User: The target is a PRC-barrel domain protein from Asanoa, and the binder is a nanobody, numbered sequentially along its chain. How does the starting design sit?

Target: MPTADAPNASDAPDAAPEVTTDPPAIAQVTPGMEVQDATGVPVGLVGAVQQPDTEVRPELPAGPAEFFMANGYLLVDRGEQFENNVYVSGDQVDHISGTGDGTLVTLNVSWDELDRAVD

Starting design: QVQLVESGGGLVQAGGSLRLSCAASGSISRIYEMGWYRQAPGKQREVVATSLSRRLLYYADSVKGRFTISRDNDKNTVDLQMNNLKPEDTADYYCRALLRGRYGETADYWGQGTQVTVSS

Co-folded model of the target and the binder:
Amino acid sequence: MPTADAPNASDAPDAAPEVTTDPPAIAQVTPGMEVQDATGVPVGLVGAVQQPDTEVRPELPAGPAEFFMANGYLLVDRGEQFENNVYVSGDQVDHISGTGDGTLVTLNVSWDELDRAVD
Amino acid sequence: QVQLVESGGGLVQAGGSLRLSCAASGSISRIYEMGWYRQAPGKQREVVATSLSRRLLYYADSVKGRFTISRDNDKNTVDLQMNNLKPEDTADYYCRALLRGRYGETADYWGQGTQVTVSS
């Protein structure tokens, strides 16, 4: 069992009362994971992951782009034949399940609610 | 390096069926999409069906309901079951593997093709 200082190292630099809960689900996401929406509809494969407070700007209009940078986000690749590049905000990631090549990211929204990349 | 070997083409009467198979070998861990494309004489190559994952599948409108793509990640194969074939399905069929690197770079690999002829 991990120590009381937990391997999640969630302590903020200050003495803020920190609830020892699981880290946000986006922290566990890596490129190549399959993504499904809240109802099990396949969305695509994770192409890129940015943790909260990233400096890496998504291809979205100003306003939405800053929201995604603050919350962290996934860029989900749908292949060449579908409309490409769907963004998932960190707060839309519900949980991760499975292991290895069967690892699956499940969202808490339907895929119709996701933001598509713009030119 | 990825090598793709197609099989299963041939001559079939309209209404018949064929199953194409494509086996990938080499540096296959970076393949993220596999699919089938076709080129009829005098026409541009067009997508037939692709598989990004076992569940995220694309079909051209002209083949929906007749063709089924399936991908076996353990064997690194992609198959195309073609049912209710029509003369307009006559073409050279090509397997494609698309690799995506960690930084977004892409590479295409194509098989040499297999001929499908559907007689009326």

Model: Structures and binding outcomes here are all predictions, with no experimental measurements behind them. The binder's Tyr37, Val47, Thr50, Leu52, Leu56 and Tyr58 cradle the target's loop from Arg78 to Phe82. The binder's Arg55, Arg96 and Arg100 form salt bridges with the target's Glu34, Glu80 and Asp77 respectively, while its Glu33 and Asp108 lie near the like-charged Glu80.

User: Explain what replacing tyrosine 58 with aspartate and leucine 98 with methionine does to binding.

Model: Tyr58, in CDR2, rests on the target's Gln81 and Phe82; Leu98, in CDR3, on Glu80. The pair is predicted to impair binding severely, leaving no reliable pose. Aspartate probably cannot cover Phe82 as a ring does.

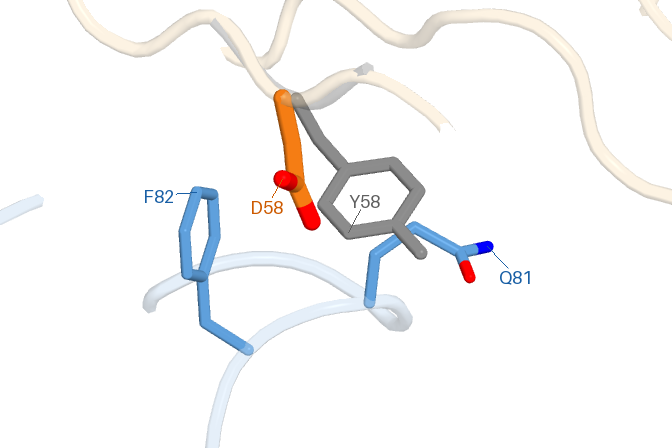
Tyrosine 58 to aspartate by the target's Gln81 and Phe82, with old side chain gray, new orange and target residues blue. These views use one predicted model apiece and draw its polar contacts as dashes; some don't hold up in repeat predictions, and the text doesn't count them.

User: Identify the impact of tyrosine 32 to asparagine, threonine 50 to asparagine, leucine 52 to phenylalanine and tyrosine 58 to arginine.

Model: Tyr32, in CDR1, grazes the target's Leu45, Asp77 and Gly79. In CDR2, Thr50 meets Gln81, Leu52 meets Leu45, Arg78 and Gly79, and Tyr58 covers Gln81 and Phe82. Predicted binding strength falls sharply, with no dependable placement. Reshaping so much of the cradle may spoil its fit.

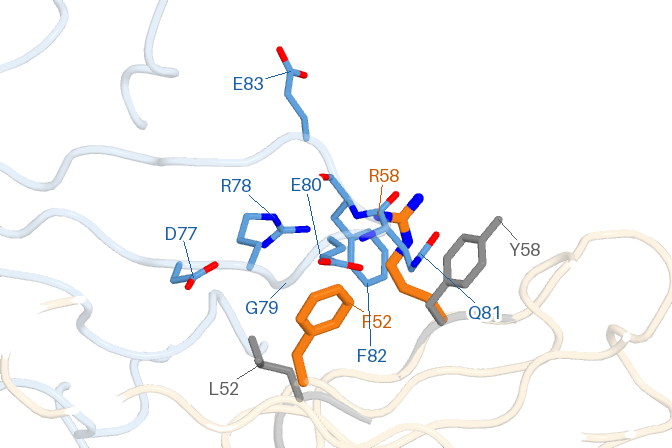
Leucine 52 to phenylalanine and tyrosine 58 to arginine along target residues Asp77 to Glu83.

User: What affinity change is expected for tyrosine 58 to aspartate with leucine 98 to phenylalanine?

Model: The old residues again touch the target's Gln81, Phe82 and Glu80. A large decrease is expected, without a convincing pose. Both Asp58 mutants suffer, which casts suspicion on aspartate, though neither isolates it.

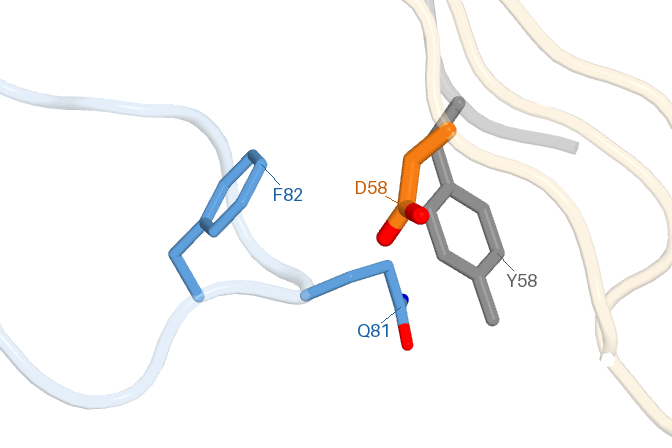
Tyrosine 58 to aspartate beside the target's Gln81 and Phe82.

User: Does tyrosine 32 to lysine with glutamate 33 to histidine weaken binding?

Model: Tyr32 only brushes the target, and Glu33 sits near its Glu80. Yes, predicted binding is far weaker, and the pose is uncertain. Removing a like charge might have helped, so the contacts don't explain this.

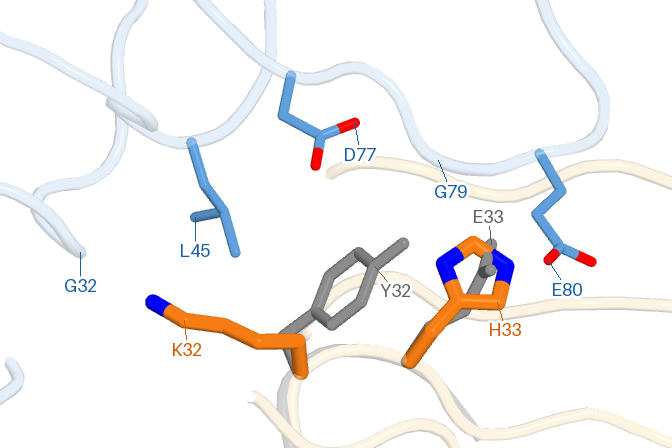
Tyrosine 32 to lysine and glutamate 33 to histidine near the target's Leu45, Asp77 and Glu80.

User: Explain what changing serine 53 to alanine and leucine 56 to serine does.

Model: In CDR2, Ser53 skims the target's Glu34 and Leu45, while Leu56 leans on Arg78 and Phe82. Modelled binding is badly impaired, with no settled pose. Serine probably leaves Phe82 without its nonpolar partner.

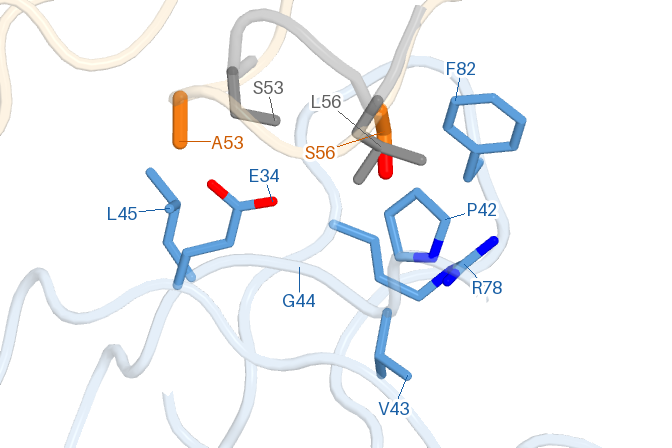
Serine 53 to alanine and leucine 56 to serine near the target's Glu34, Arg78 and Phe82.

User: Identify the impact of serine 29 to phenylalanine, glutamate 33 to aspartate, arginine 100 to serine and arginine 102 to tyrosine.

Model: Ser29 and Arg102 have no steady contact, Glu33 neighbours the target's Glu80, and Arg100 pairs with Asp77. Predicted binding strength increases, and this becomes the working design.

Asp33 hydrogen-bonds to the backbone of Glu80, and Ser100 to Asp77. Tyr102 lies on the target's Gly47, Leu75 and Asp77 and hydrogen-bonds to Asn85; Phe29 makes no lasting contact. The binder's Arg30 gains a salt bridge to the target's Asp101, Ser53 bonds to Glu34, and Asp108 no longer crowds Glu80. Added packing and less repulsion plausibly help, but no replacement can take sole credit.

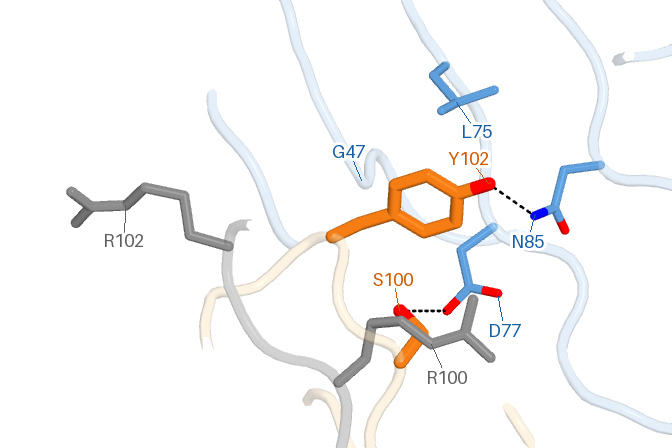
Arginine 100 to serine and arginine 102 to tyrosine by the target's Gly47, Leu75, Asp77 and Asn85.

User: What change is expected from arginine 96 to lysine with tyrosine 102 to leucine?

Model: Arg96 now hardly reaches the target's Glu80, while Tyr102 touches Gly47, Leu75, Asp77 and Asn85. A large increase in affinity is expected, making this the working design.

Lys96 forms a salt bridge with Glu80, and Leu102 keeps the packing without the Asn85 bond. The binder's Tyr37 bonds to Glu80 and Asp33 settles on Gly79. Ser100 trades its Asp77 bond for packing, and Leu56 leaves Arg78. A better-held Glu80 may explain the gain, though both replacements arrive together.

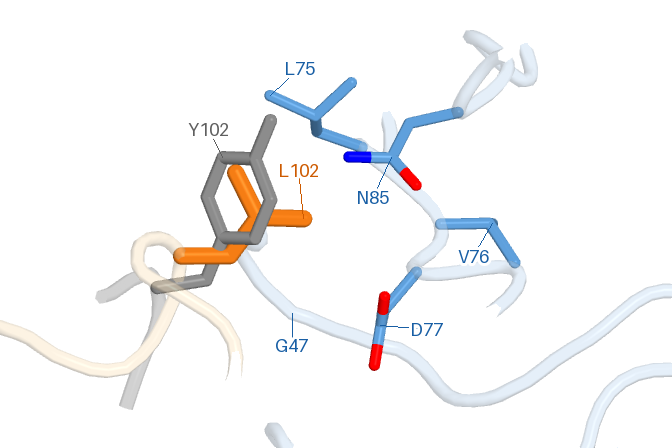
Tyrosine 102 to leucine beside the target's Gly47, Leu75, Asp77 and Asn85.

User: Does leucine 52 to tyrosine with serine 100 to leucine weaken binding?

Model: Leu52 contacts the target's Leu45 and Asp77 to Gly79, and Ser100 contacts Asp77. Yes, greatly, in the prediction. Tyr52 keeps those contacts and adds a hydrogen bond to Asp77, and Leu56 regains Arg78. But Leu100 moves to Gly79, while the binder's Asp33 loses Gly79 and nears Glu80's negative charge. The extra bulk probably disturbs the loop's seating.

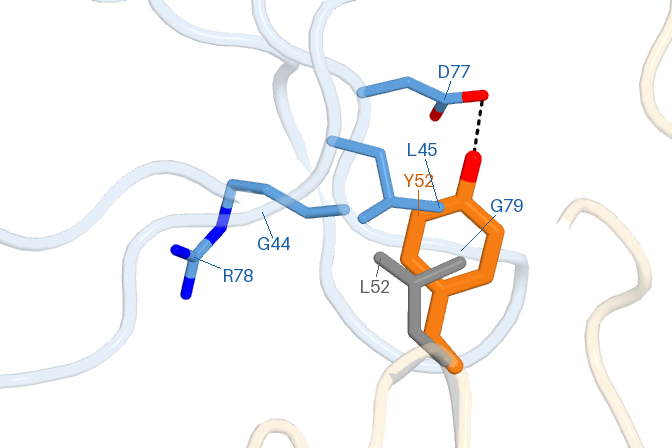
Leucine 52 to tyrosine against the target's Leu45, Asp77, Arg78 and Gly79.

User: Explain the effect of aspartate 33 to glutamate, with lysine 96, serine 100 and leucine 102 each to arginine.

Model: Asp33 holds the target's Gly79 and Glu80 backbone, Lys96 pairs with Glu80, Ser100 meets Asp77, and Leu102 covers Gly47, Leu75 and Asp77. Predicted binding is severely impaired, with no trustworthy pose. This restores the starting sequence except for Phe29, suggesting that Phe29 alone does not account for the gains.

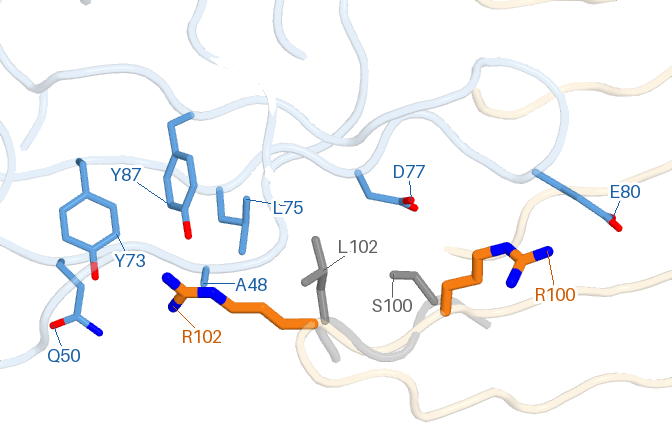
Serine 100 to arginine and leucine 102 to arginine near the target's Leu75, Asp77 and Glu80.

User: Identify the impact of leucines 52 and 56 to phenylalanine, lysine 96 to leucine and tyrosine 103 to serine.

Model: Leu52 sits by the target's Leu45 and Asp77 to Gly79, Leu56 on Pro42 and Phe82, and Lys96 by Glu80. Tyr103, in CDR3, lies on Val46 and Gly47, bonding to the Val46 backbone. Computed binding strength plunges, and the placement is unclear. Leucine cannot form the salt bridge, and the new rings may crowd CDR2.

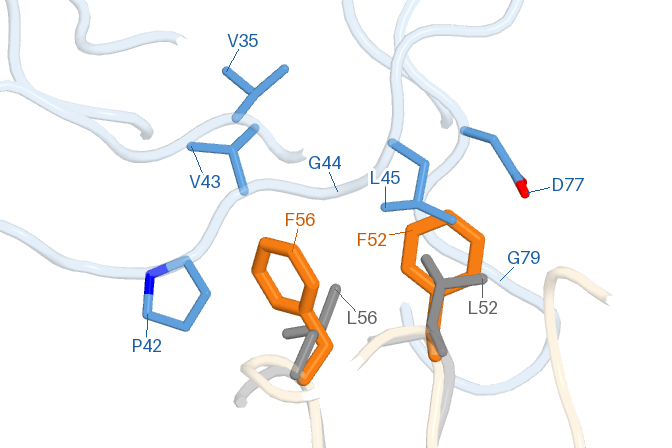
Leucines 52 and 56 to phenylalanine near the target's Pro42, Leu45, Asp77 and Gly79.

User: What change is expected from aspartate 33 to tyrosine, arginine 54 to proline, leucine 102 to proline and tyrosine 103 to glycine?

Model: Arg54 has no regular partner. Asp33 meets the target's Gly79 and Glu80, while Leu102 and Tyr103 cover Val46, Gly47, Leu75 and Asp77. A steep decrease is expected, with no credible pose. Prolines may distort the loops, and glycine offers no side chain to pack.

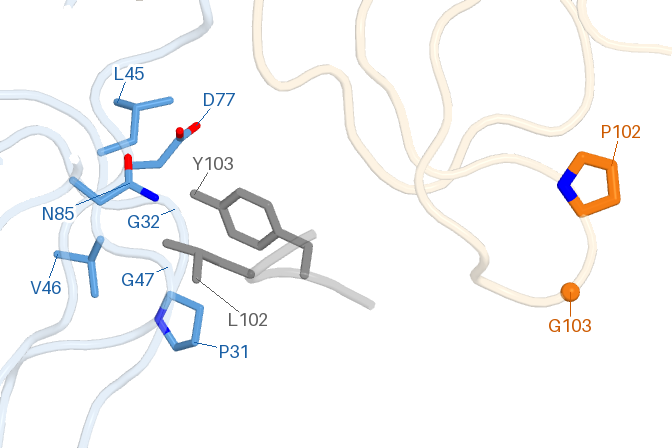
Leucine 102 to proline and tyrosine 103 to glycine by the target's Val46, Gly47 and Asp77.

User: Does arginine 30 to serine, with isoleucine 31 and serine 53 to asparagine and tyrosine 103 to leucine, weaken binding?

Model: Arg30, in CDR1, grips the target's Gly32 backbone and Asp101. Ile31 and Ser53 touch lightly around Leu45, and Tyr103 bonds to Val46. Yes, modelled binding is much weaker and the pose doubtful. Serine lacks the charge and leucine the hydroxyl that these anchors probably need.

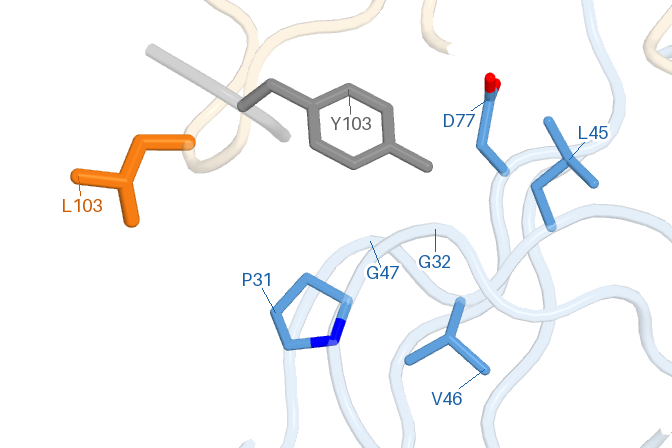
Tyrosine 103 to leucine beside the target's Val46 and Gly47.

User: Explain the effect of serine 53 to phenylalanine, arginine 55 to lysine, tyrosine 58 to aspartate and tyrosine 103 to isoleucine.

Model: Ser53 is peripheral, but Arg55 engages the target's Glu34, Gln36, Gly40 and Pro42. Tyr58 covers Gln81 and Phe82, and Tyr103 covers Val46 and Gly47. Predicted binding is heavily impaired, with no firm pose. Lysine keeps the charge but probably cannot reproduce arginine's spread of hydrogen bonds, and both rings are gone too.

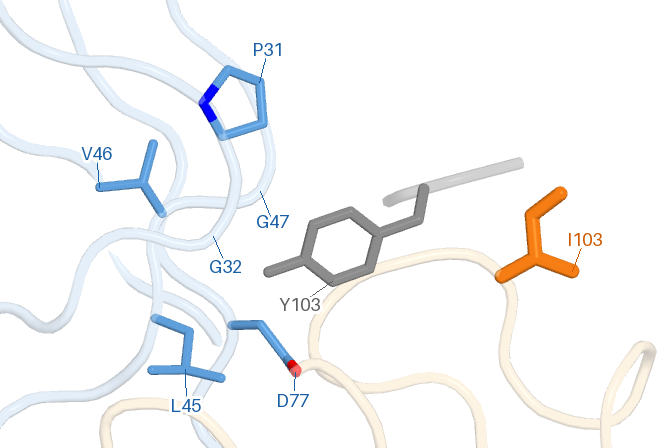
Tyrosine 103 to isoleucine by the target's Val46 and Gly47.

User: Identify the impact of leucine 56 to isoleucine with tyrosine 58 to phenylalanine.

Model: Leu56 touches the target's Pro42 and Phe82, and Tyr58 touches Gln81 and Phe82. Predicted binding strength drops steeply. The binder shifts, and neither new residue keeps steady contact. The Arg55 bridge to Glu34 disappears, as does packing by Asp33 on Gly79 and Thr50 on Gln81. Leucine's exact shape, tyrosine's hydroxyl or both seem to matter.

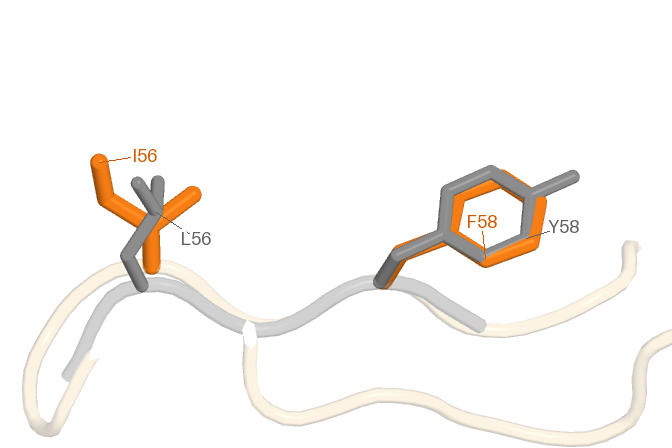
Leucine 56 to isoleucine and tyrosine 58 to phenylalanine, with no target residue near enough to draw.

User: What change is expected from arginine 30 to leucine, leucine 57 to methionine, lysine 96 to phenylalanine and leucine 102 to isoleucine?

Model: Arg30 and Lys96 pair with the target's Asp101 and Glu80, Leu57 grazes Phe82, and Leu102 covers Gly47, Leu75 and Asp77. A large decrease is expected, with the pose unresolved. Losing both salt bridges is a likely cause.

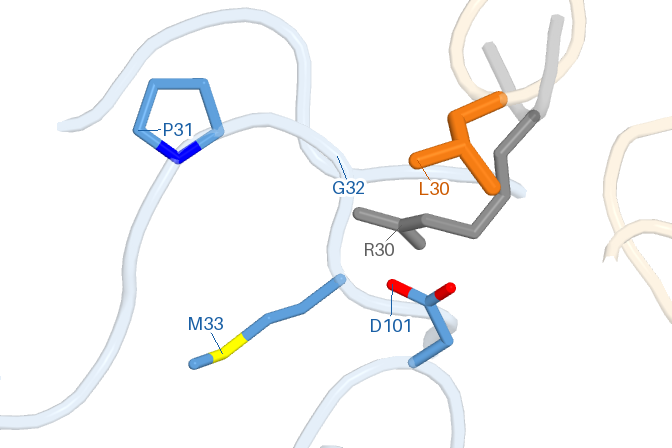
Arginine 30 to leucine near the target's Gly32 and Asp101.

User: Does isoleucine 31 to leucine, with aspartate 33 to alanine, arginine 55 to glycine and tyrosine 58 to tryptophan, weaken binding?

Model: Ile31 brushes the target's Gly32 and Leu45, Asp33 bonds to the Glu80 backbone, Arg55 anchors around Glu34, and Tyr58 covers Gln81 and Phe82. Yes, predicted binding is far weaker, with no clear placement. Alanine and glycine remove polar anchors, so tryptophan's own effect is unknown.

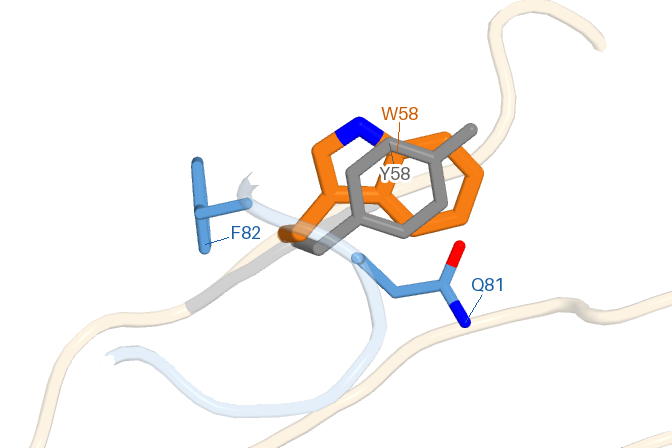
Tyrosine 58 to tryptophan beside the target's Gln81 and Phe82.

User: Explain the effect of leucine 98 to methionine, serine 100 and leucine 102 to arginine, and threonine 106 to asparagine.

Model: Leu98 meets the target's Glu80, Ser100 meets Asp77, and Leu102 covers Gly47, Leu75 and Asp77; Thr106 has no stable contact. Computed binding is greatly impaired, and no pose is convincing. Despite the nearby acid, long charged side chains may fit this patch poorly.

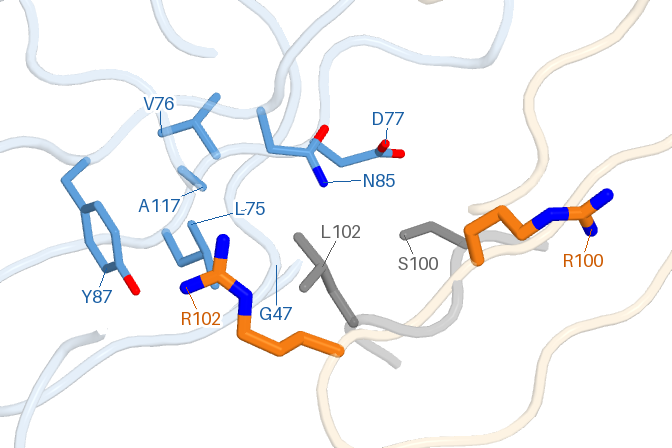
Serine 100 and leucine 102 to arginine by the target's Gly47, Leu75 and Asp77.

User: Identify the impact of tyrosine 58 to aspartate, leucine 98 to lysine, and serine 100 and leucine 102 to arginine.

Model: Tyr58 rests on the target's Gln81 and Phe82, Leu98 on Glu80, and the other two around Asp77. Predicted binding strength falls heavily, with no reliable pose. Added positive charge apparently cannot make up for lost packing.

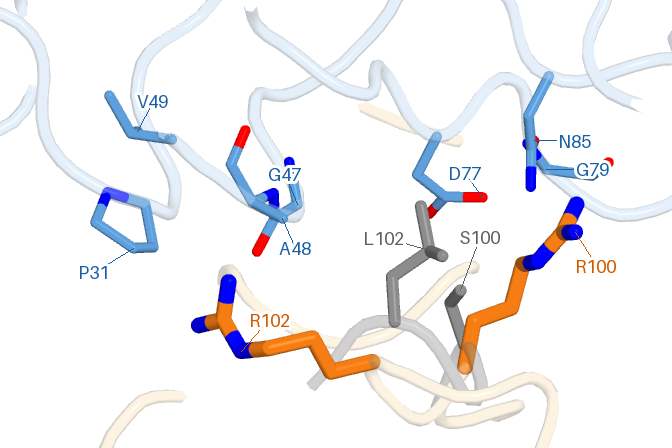
Serine 100 and leucine 102 to arginine near the target's Gly47, Asp77 and Asn85.

User: Which design is best overall?

Model: The working design, predicted to bind far better than the start and with a confident interface. It carries serine 29 to phenylalanine, glutamate 33 to aspartate, arginine 96 to lysine, arginine 100 to serine and arginine 102 to leucine.

Final design: QVQLVESGGGLVQAGGSLRLSCAASGSIFRIYDMGWYRQAPGKQREVVATSLSRRLLYYADSVKGRFTISRDNDKNTVDLQMNNLKPEDTADYYCKALLSGLYGETADYWGQGTQVTVSS

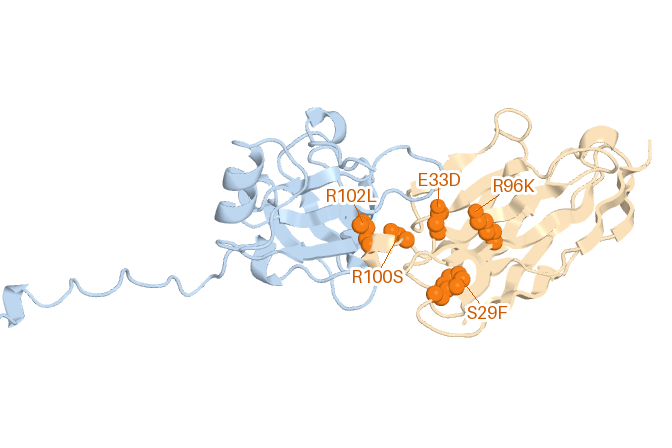
The final complex, target pale blue and binder pale orange, with side chains that differ from the start as orange spheres.

User: What does this target want from a binder?

Model: The predictions favor a close fit around the target's Glu80: the binder's Lys96 for charge, Tyr37 for a hydrogen bond, Leu98 for packing and a short Asp33 for the backbone. They favor Leu52, Leu56 and Tyr58 against the surrounding loop, a small Ser100 by Asp77, and Leu102 and Tyr103 over the target's Val46, Gly47 and Leu75. Arg30 and Arg55 suit the target's Asp101 and Glu34.

Because replacements come in groups, individual preferences remain inferences. The predictions argue against stripping those charged anchors, adding bulk at binder positions 52 and 100, putting arginines back at 100 and 102, or altering Leu56 and Tyr58, even conservatively.